The target is an arginine transporter from Alphaproteobacteria: MKTFAFAAALAVFSVPVIEAHAGPIESACLRSDRPGASRGLCGCIQNAADLTLTRGDQKQAARFFRDPHEAQEVRQSDRRRDAAFWERYRRFGATAEAFCS

The starting binder, a nanobody numbered sequentially along its chain: EVQLVESGGGLVQAGGSLRLFCAASGFTLSLYDTAWLRQAPGKRREWVAYITYDGRTDTADSVRDRFTISRDNAKNTVSLQMNSLKPEDTAIYFCAAGRYLIPDDGEPYLLGAHWGQGTQVTVSS

The two are predicted to dock like this:
């Protein structure tokens, strides 16, 4: 009768965690060097994006999160071409501001 | 205790200049994205200028080339230099420092913000 089988119970406790795939906004937020970026905040921003932005929108918006200066130039050039995207983006920003603090 | 305090507001004639200050205590402004916003009577609060944690700046089109935001890390302050003031610049001006600025060229959003109480700027004609 060997009681070291409790080590197998600890190994069972290491059951592989299903990897959560971070969305494009969360990934960009977490990879930024911004001191305020945290898992909680970045996850909240991704949730706001899921409610307001299409999948393609999120890929485009993720570029702005990586480099705000570069995004300023892109946004200025794109604004006339895709007013519907910028309407959705404004709803995204307002949603994140309301829910992520 | 975390606090933002605005100062430098007052009455000024059109064409004049004014400098606003936002002093932080209890936290370090250089770790935050900081913005100036304003609210005129009966209007929505609107963005004026921001400075990011890494020193990048932007200003709203309505005040472009007239207002300049800057940060003094040694004094833990952000300031707004306002030149060529117009009566439509009359408003309560608020300082806000947030953990994350969602980038936008027209309507940036500031998450997790600490807000000051505001300082009145009045521009007479």
């Amino acid at each position: 009768m060997k009681t070291f089988a409790f080590a197998a119970a600890l190994a069972v406790f290491s059951v592989p965690v299903i990897e959560a795939h971070a969305g494009p906004i969360e990934s960009a937020c977490l990879r930024s060097d911004r001191p305020g970026a945290s898992r909680g905040l970045c996850g909240c921003i991704q949730n706001a994006a899921d409610l307001t932005l299409t999948r393609g929108d999120q890929k485009q918006a993720a570029r702005f999160f990586r480099d705000p200066h570069e995004a300023q130039e892109v946004r200025q050039s794109d604004r006339r071409r895709d007013a519907a995207f910028w309407e959705r983006y404004r709803r995204f920003g307002a949603t994140a501001e309301a829910f992520c603090s | 205790e975390v606090q933002l305090v605005e100062s430098g507001g007052g009455l000024v004639q059109a064409g004049g200049s004014l400098r606003l200050f936002c002093a932080a205590s209890g936290f370090t402004l250089s770790l935050y994205d900081t913005a100036w916003l304003r609210q005129a009577p009966g209007k929505r609060r609107e963005w004026v200028a921001y400075i990011t944690y890494d020193g990048r700046t932007d200003t709203a089109d309505s005040v472009r080339d007239r207002f300049t935001i800057s940060r003094d890390n040694a004094k833990n302050t952000v300031s707004l230099q306002m030149n060529s003031l117009k009566p439509e610049d009359t408003a309560i001006y608020f300082c806000a420092a947030g953990r994350y600025l969602i980038p936008d060229d027209g309507e940036p959003y500031l998450l997790g913000a600490h807000w000051g109480q505001g300082t009145q700027v009045t521009v007479s004609s």

All structures and binding outcomes here were predicted by computer, not measured.

In the first trial, the variant with the swaps D58->Y and P108->V was a stronger predicted binder than the start. In CDR2, D58 had hydrogen-bonded to target Q72; Y58 instead bonded to target D67 and lay against P68 and H69. In CDR3, V108 grazed target E97, where proline had made no steady contact. Neither swap could be credited alone, and both entered the current lead.

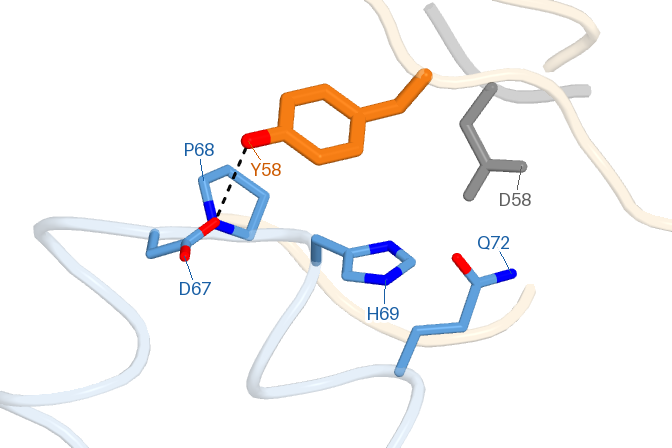
D58->Y, with the old side chain gray, the new one orange, and target D67, P68, H69 and Q72 blue. In every panel, a dashed line is a polar contact in that particular model; the text counts only contacts that most of the models share.

With L101->A in CDR3, predicted affinity fell below the current lead's. Leucine had only brushed target R34, and alanine made no lasting contact. Binder Y58 also lost its hydrogen bond to target D67, so the cost may have been indirect.

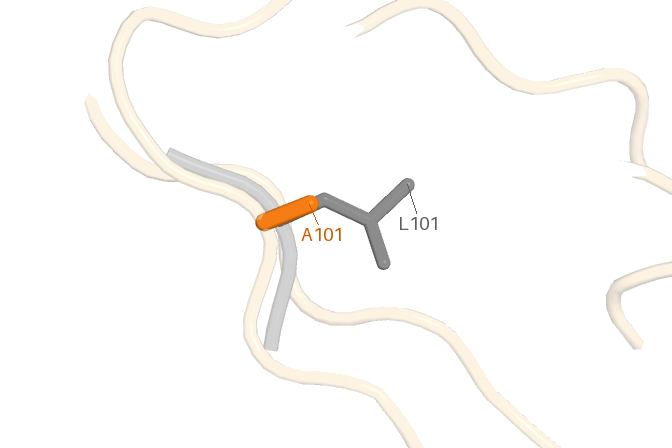
L101->A, with no target residue near enough to draw.

Carrying L111->V, the binder was predicted to bind better than the current lead. This CDR3 valine retained the hydrophobic patch of target L41, I45, A96 and C100 while letting go of E97. Binder I102 gained target Y89 and G93, suggesting that the smaller side chain let the loop settle more snugly. The swap was kept.

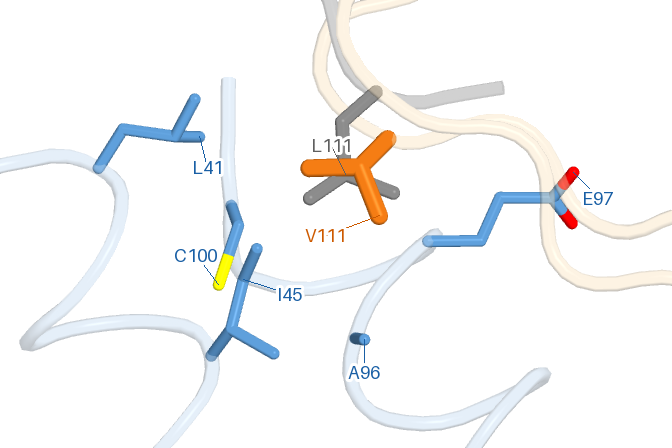
L111->V beside target L41, I45, A96, E97 and C100.

The next trial, D105->P in CDR3, was a computed improvement on the current lead. Aspartate had rested against target R75 alone, whereas proline also reached Q72 and W86. Its rigid, nonpolar ring probably suited the tryptophan and may have steadied the loop. P105 was carried forward.

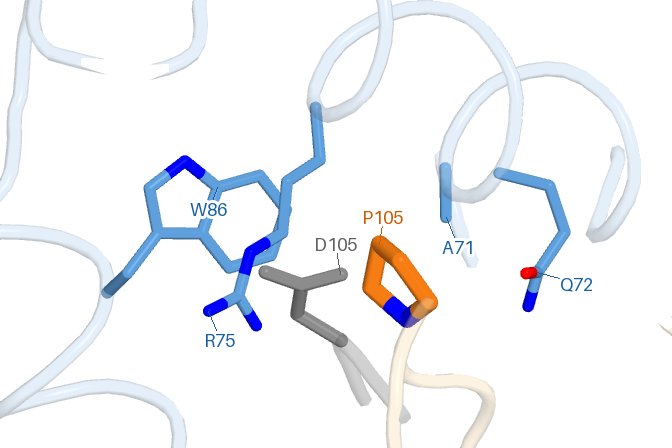
D105->P near target A71, Q72, R75 and W86, with the old binder laid onto the new pose.

The modeled complex suggested that Y100->I with P103->Y, both in CDR3, loosened binding relative to the current lead. Y100 had nestled among target C29, S32, R34, A37, I45 and F65, and isoleucine held none of them. Y103 kept target P68 but lost F64 and A71, and its backbone hydrogen bond moved from Y89 to Q72. The binder's pose shifted too, and the blame could not be divided between the swaps.

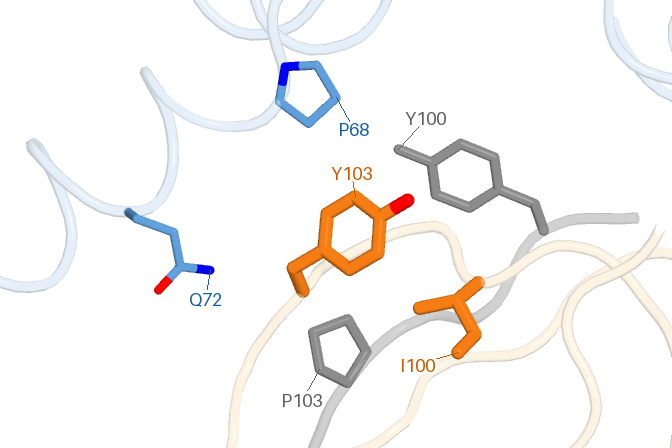
Y100->I and P103->Y near target P68 and Q72, with the old binder laid onto the new pose.

The R99->F variant was a far weaker predicted binder than the current lead. In CDR3, arginine had lain along target G36 and L41 and hydrogen-bonded to the backbone of S101. Phenylalanine cannot make that bond. In a shifted pose it reached target C29, R34, A37 and F65, perhaps intruding on the site of binder Y100.

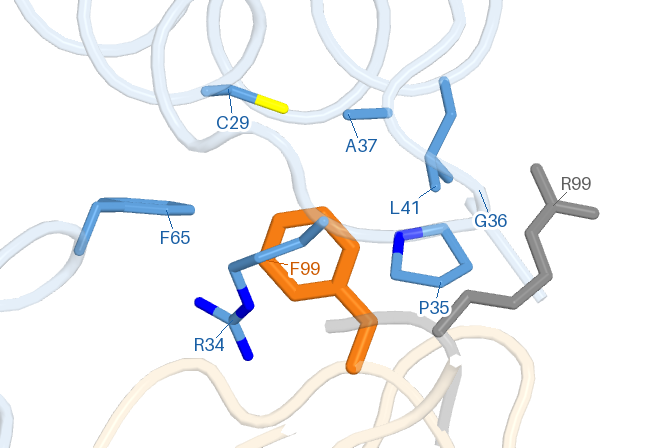
R99->F near target C29, R34, P35, G36, A37, L41 and F65, with the old binder laid onto the new pose.

When the binder carried Y100->L, its expected affinity fell against the current lead's. Leucine still met target R34, I45 and F65 but missed C29, S32 and A37. Hydrophobicity alone seemed insufficient in a site that the broad tyrosine ring filled more fully.

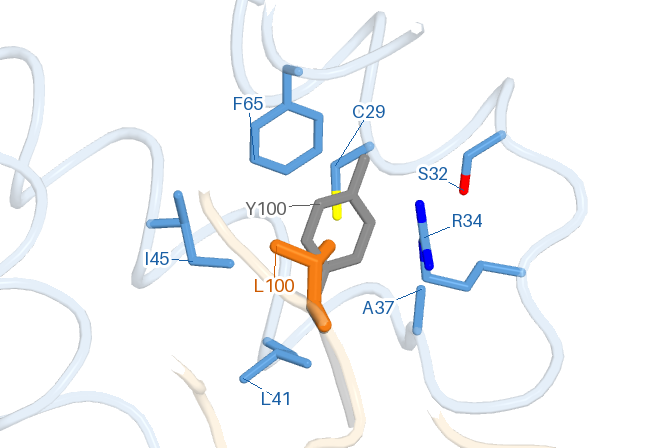
Y100->L among target C29, S32, R34, A37, L41, I45 and F65.

Carrying Y109->E in CDR3, the binder was predicted to bind far worse than the current lead. Tyrosine had covered a target helix at R90, G93, A94 and E97. Glutamate kept only G93 and E97, and brought its negative charge close to that of E97. Repulsion probably compounded the lost coverage.

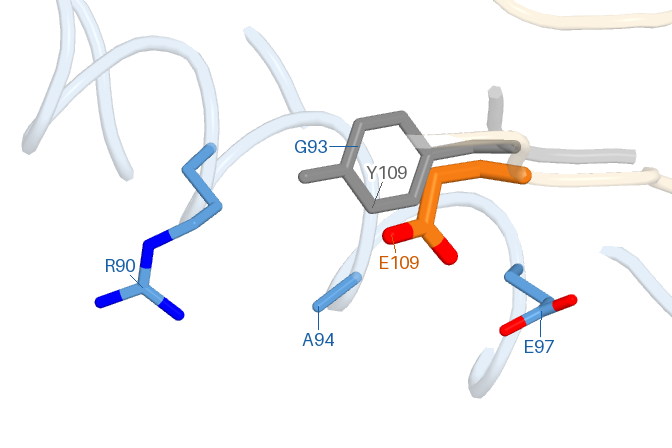
Y109->E beside target R90, G93, A94 and E97.

The CDR3 swap I102->L was a computed regression from the current lead. Both isomers touched target F65 and F92, so their own contacts did not explain the result. Binder Y100, P103 and P105 lost touch with target A37, F64 and Q72, respectively, hinting that the altered branching disturbed the loop.

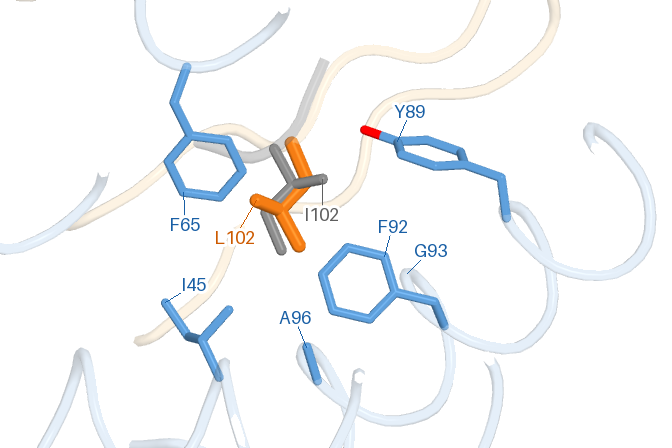
I102->L among target I45, F65, Y89, F92, G93 and A96.

Modeling suggested that Y58->D with P105->D weakened binding compared with the current lead. Either residue at binder position 58 touched target H69, while D105 kept target R75 but gave up Q72 and W86. This agreed with the earlier preference for proline, though position 58's share remained unknown.

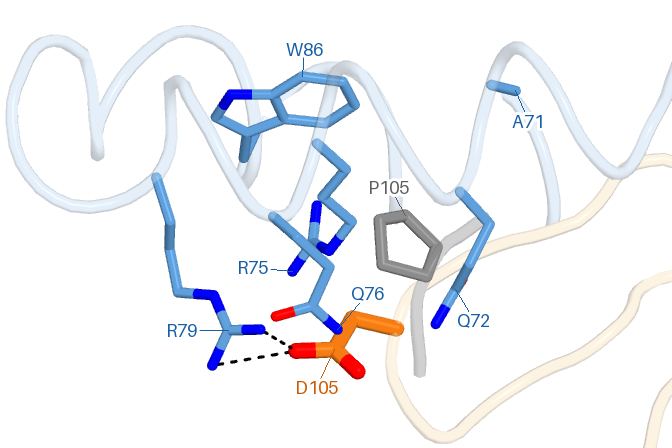
P105->D near target A71, Q72, R75, Q76, R79 and W86.

The variant combining R99->F and V111->L was a far weaker predicted binder than the current lead. F99 again lacked the hydrogen bond to target S101, and L111 traded target L41 and C100 for E97. Each residue had already been the poorer option in a single-swap comparison, so both may have contributed.

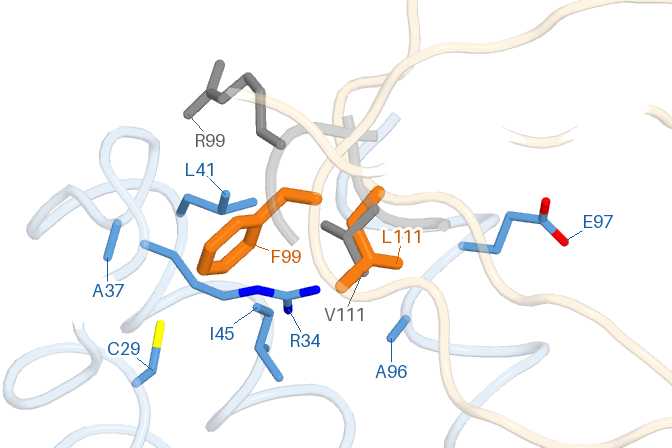
R99->F and V111->L near target C29, R34, A37, L41, I45, A96 and E97.

With D33->L in the binder's CDR1, predicted affinity dropped below the current lead's. Aspartate had formed a salt bridge with target R34, whereas uncharged leucine found no stable partner. Binder L31 also came away from target P35. The charge pair likely helped hold CDR1 against this target loop.

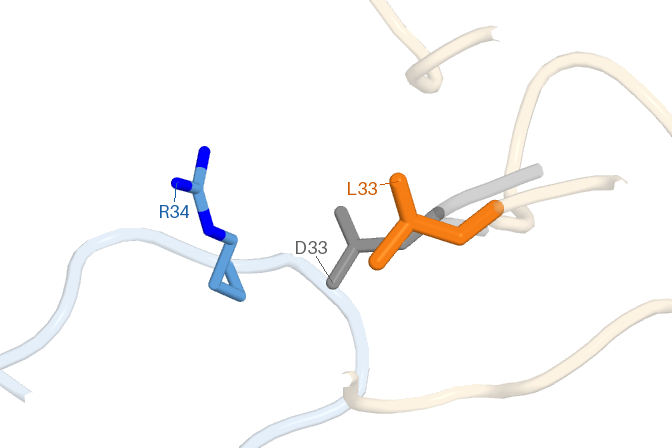
Binder D33->L beside target R34.

Carrying G112->H in CDR3, the binder was expected to bind worse than the current lead. Glycine had made a backbone-to-backbone hydrogen bond with target C100. Histidine touched target L41 and bonded to the backbones of C100 and S101, but binder R99 lost its hold on L41 and S101. The new side chain apparently gained its contacts at the arginine's expense.

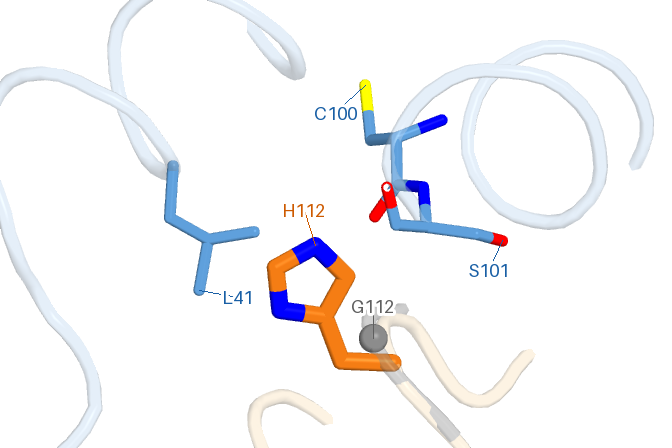
G112->H beside target L41, C100 and S101.

The modeled complex suggested that Y53->W with R56->S, both in CDR2, greatly tightened binding relative to the current lead. Tryptophan covered target D33, R34 and P35 as tyrosine had, without tyrosine's hydrogen bonds to the backbone of target S32 and D33. Serine made no steady contact, but the swap removed a positive charge near target R34. A broader ring, reduced repulsion or both could explain the gain, and both swaps were kept.

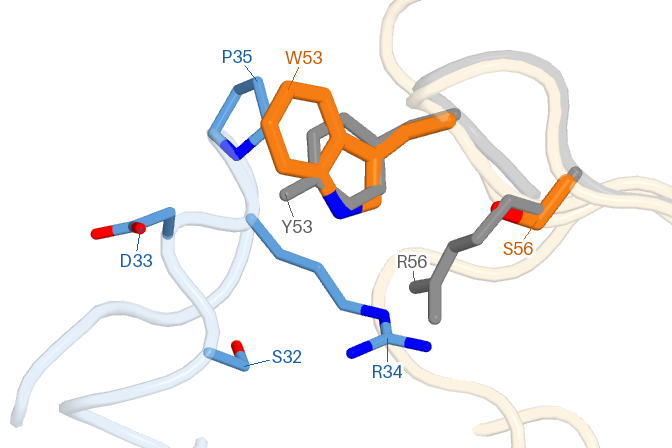
Y53->W and R56->S near target S32, D33, R34 and P35.

The W53->S variant was a weaker predicted binder than the current lead. Serine only skimmed target R34 and P35 and no longer reached target D33. This supported the value of a large ring here, without settling whether tryptophan beat tyrosine.

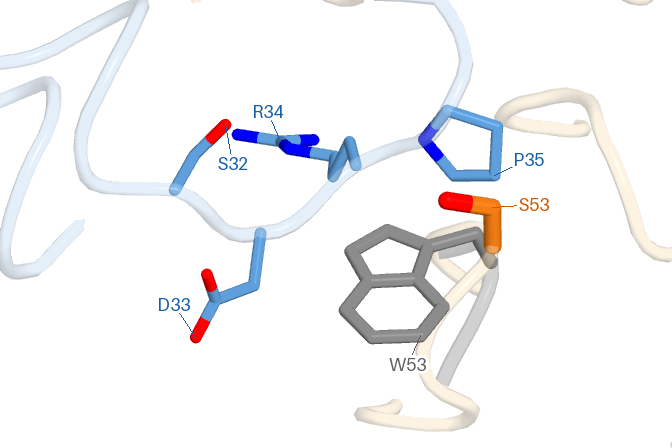
W53->S near target S32, D33, R34 and P35.

When the binder carried R99->D, its computed affinity fell far below the current lead's. The short, acidic side chain made only glancing contact with target R34, G36 and L41 and lost the bond to S101. Binder G112 also lost its backbone bond to target C100. As with phenylalanine, the likely deficit was arginine's long, positively charged hydrogen-bond donor.

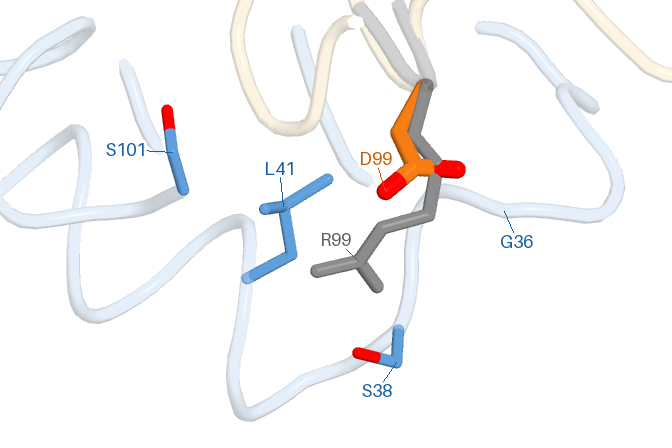
R99->D near target G36, S38, L41 and S101.

The best design overall carried Y53->W, R56->S, D58->Y, D105->P, P108->V and L111->V. It was predicted to bind far better than the start, with a confidently modeled interface.

Its sequence: EVQLVESGGGLVQAGGSLRLFCAASGFTLSLYDTAWLRQAPGKRREWVAYITWDGSTYTADSVRDRFTISRDNAKNTVSLQMNSLKPEDTAIYFCAAGRYLIPDPGEVYLVGAHWGQGTQVTVSS

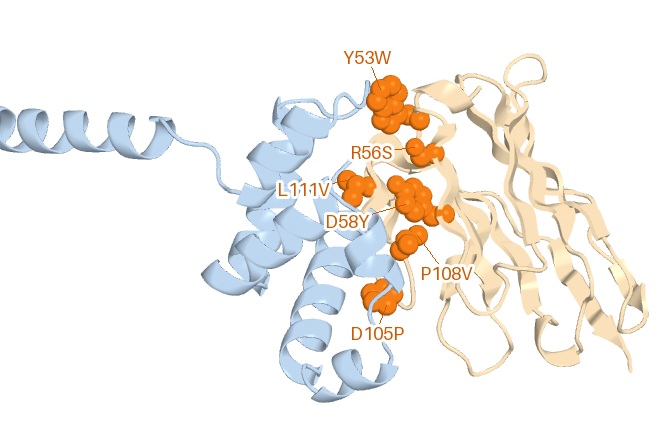
The whole final complex, with the target pale blue, the binder pale orange, and side chains that differ from the start as orange spheres.

Against this target, the predictions favored a largely nonpolar CDR3 fitted closely to the helices. They preferred tyrosine at binder position 100, among target C29, I45 and F65, and at 109, along target R90 to E97. Shape mattered too: isoleucine beat leucine at binder 102, valine beat leucine at 111, and proline beat aspartate at 105. Binder P103 sat against target F64, P68 and A71, but was never changed alone.

Around this core, the predictions favored binder R99 reaching the backbone of target S101, binder D33 pairing with target R34, and a large aromatic at binder 53 over target D33 to P35. Binder S56, Y58 and V108 arrived only in paired swaps, so their separate worth stayed uncertain. The changes to avoid were replacing R99, shrinking the rings at 53 and 100, crowding position 112, and placing like charges beside target E97 or, possibly, R34.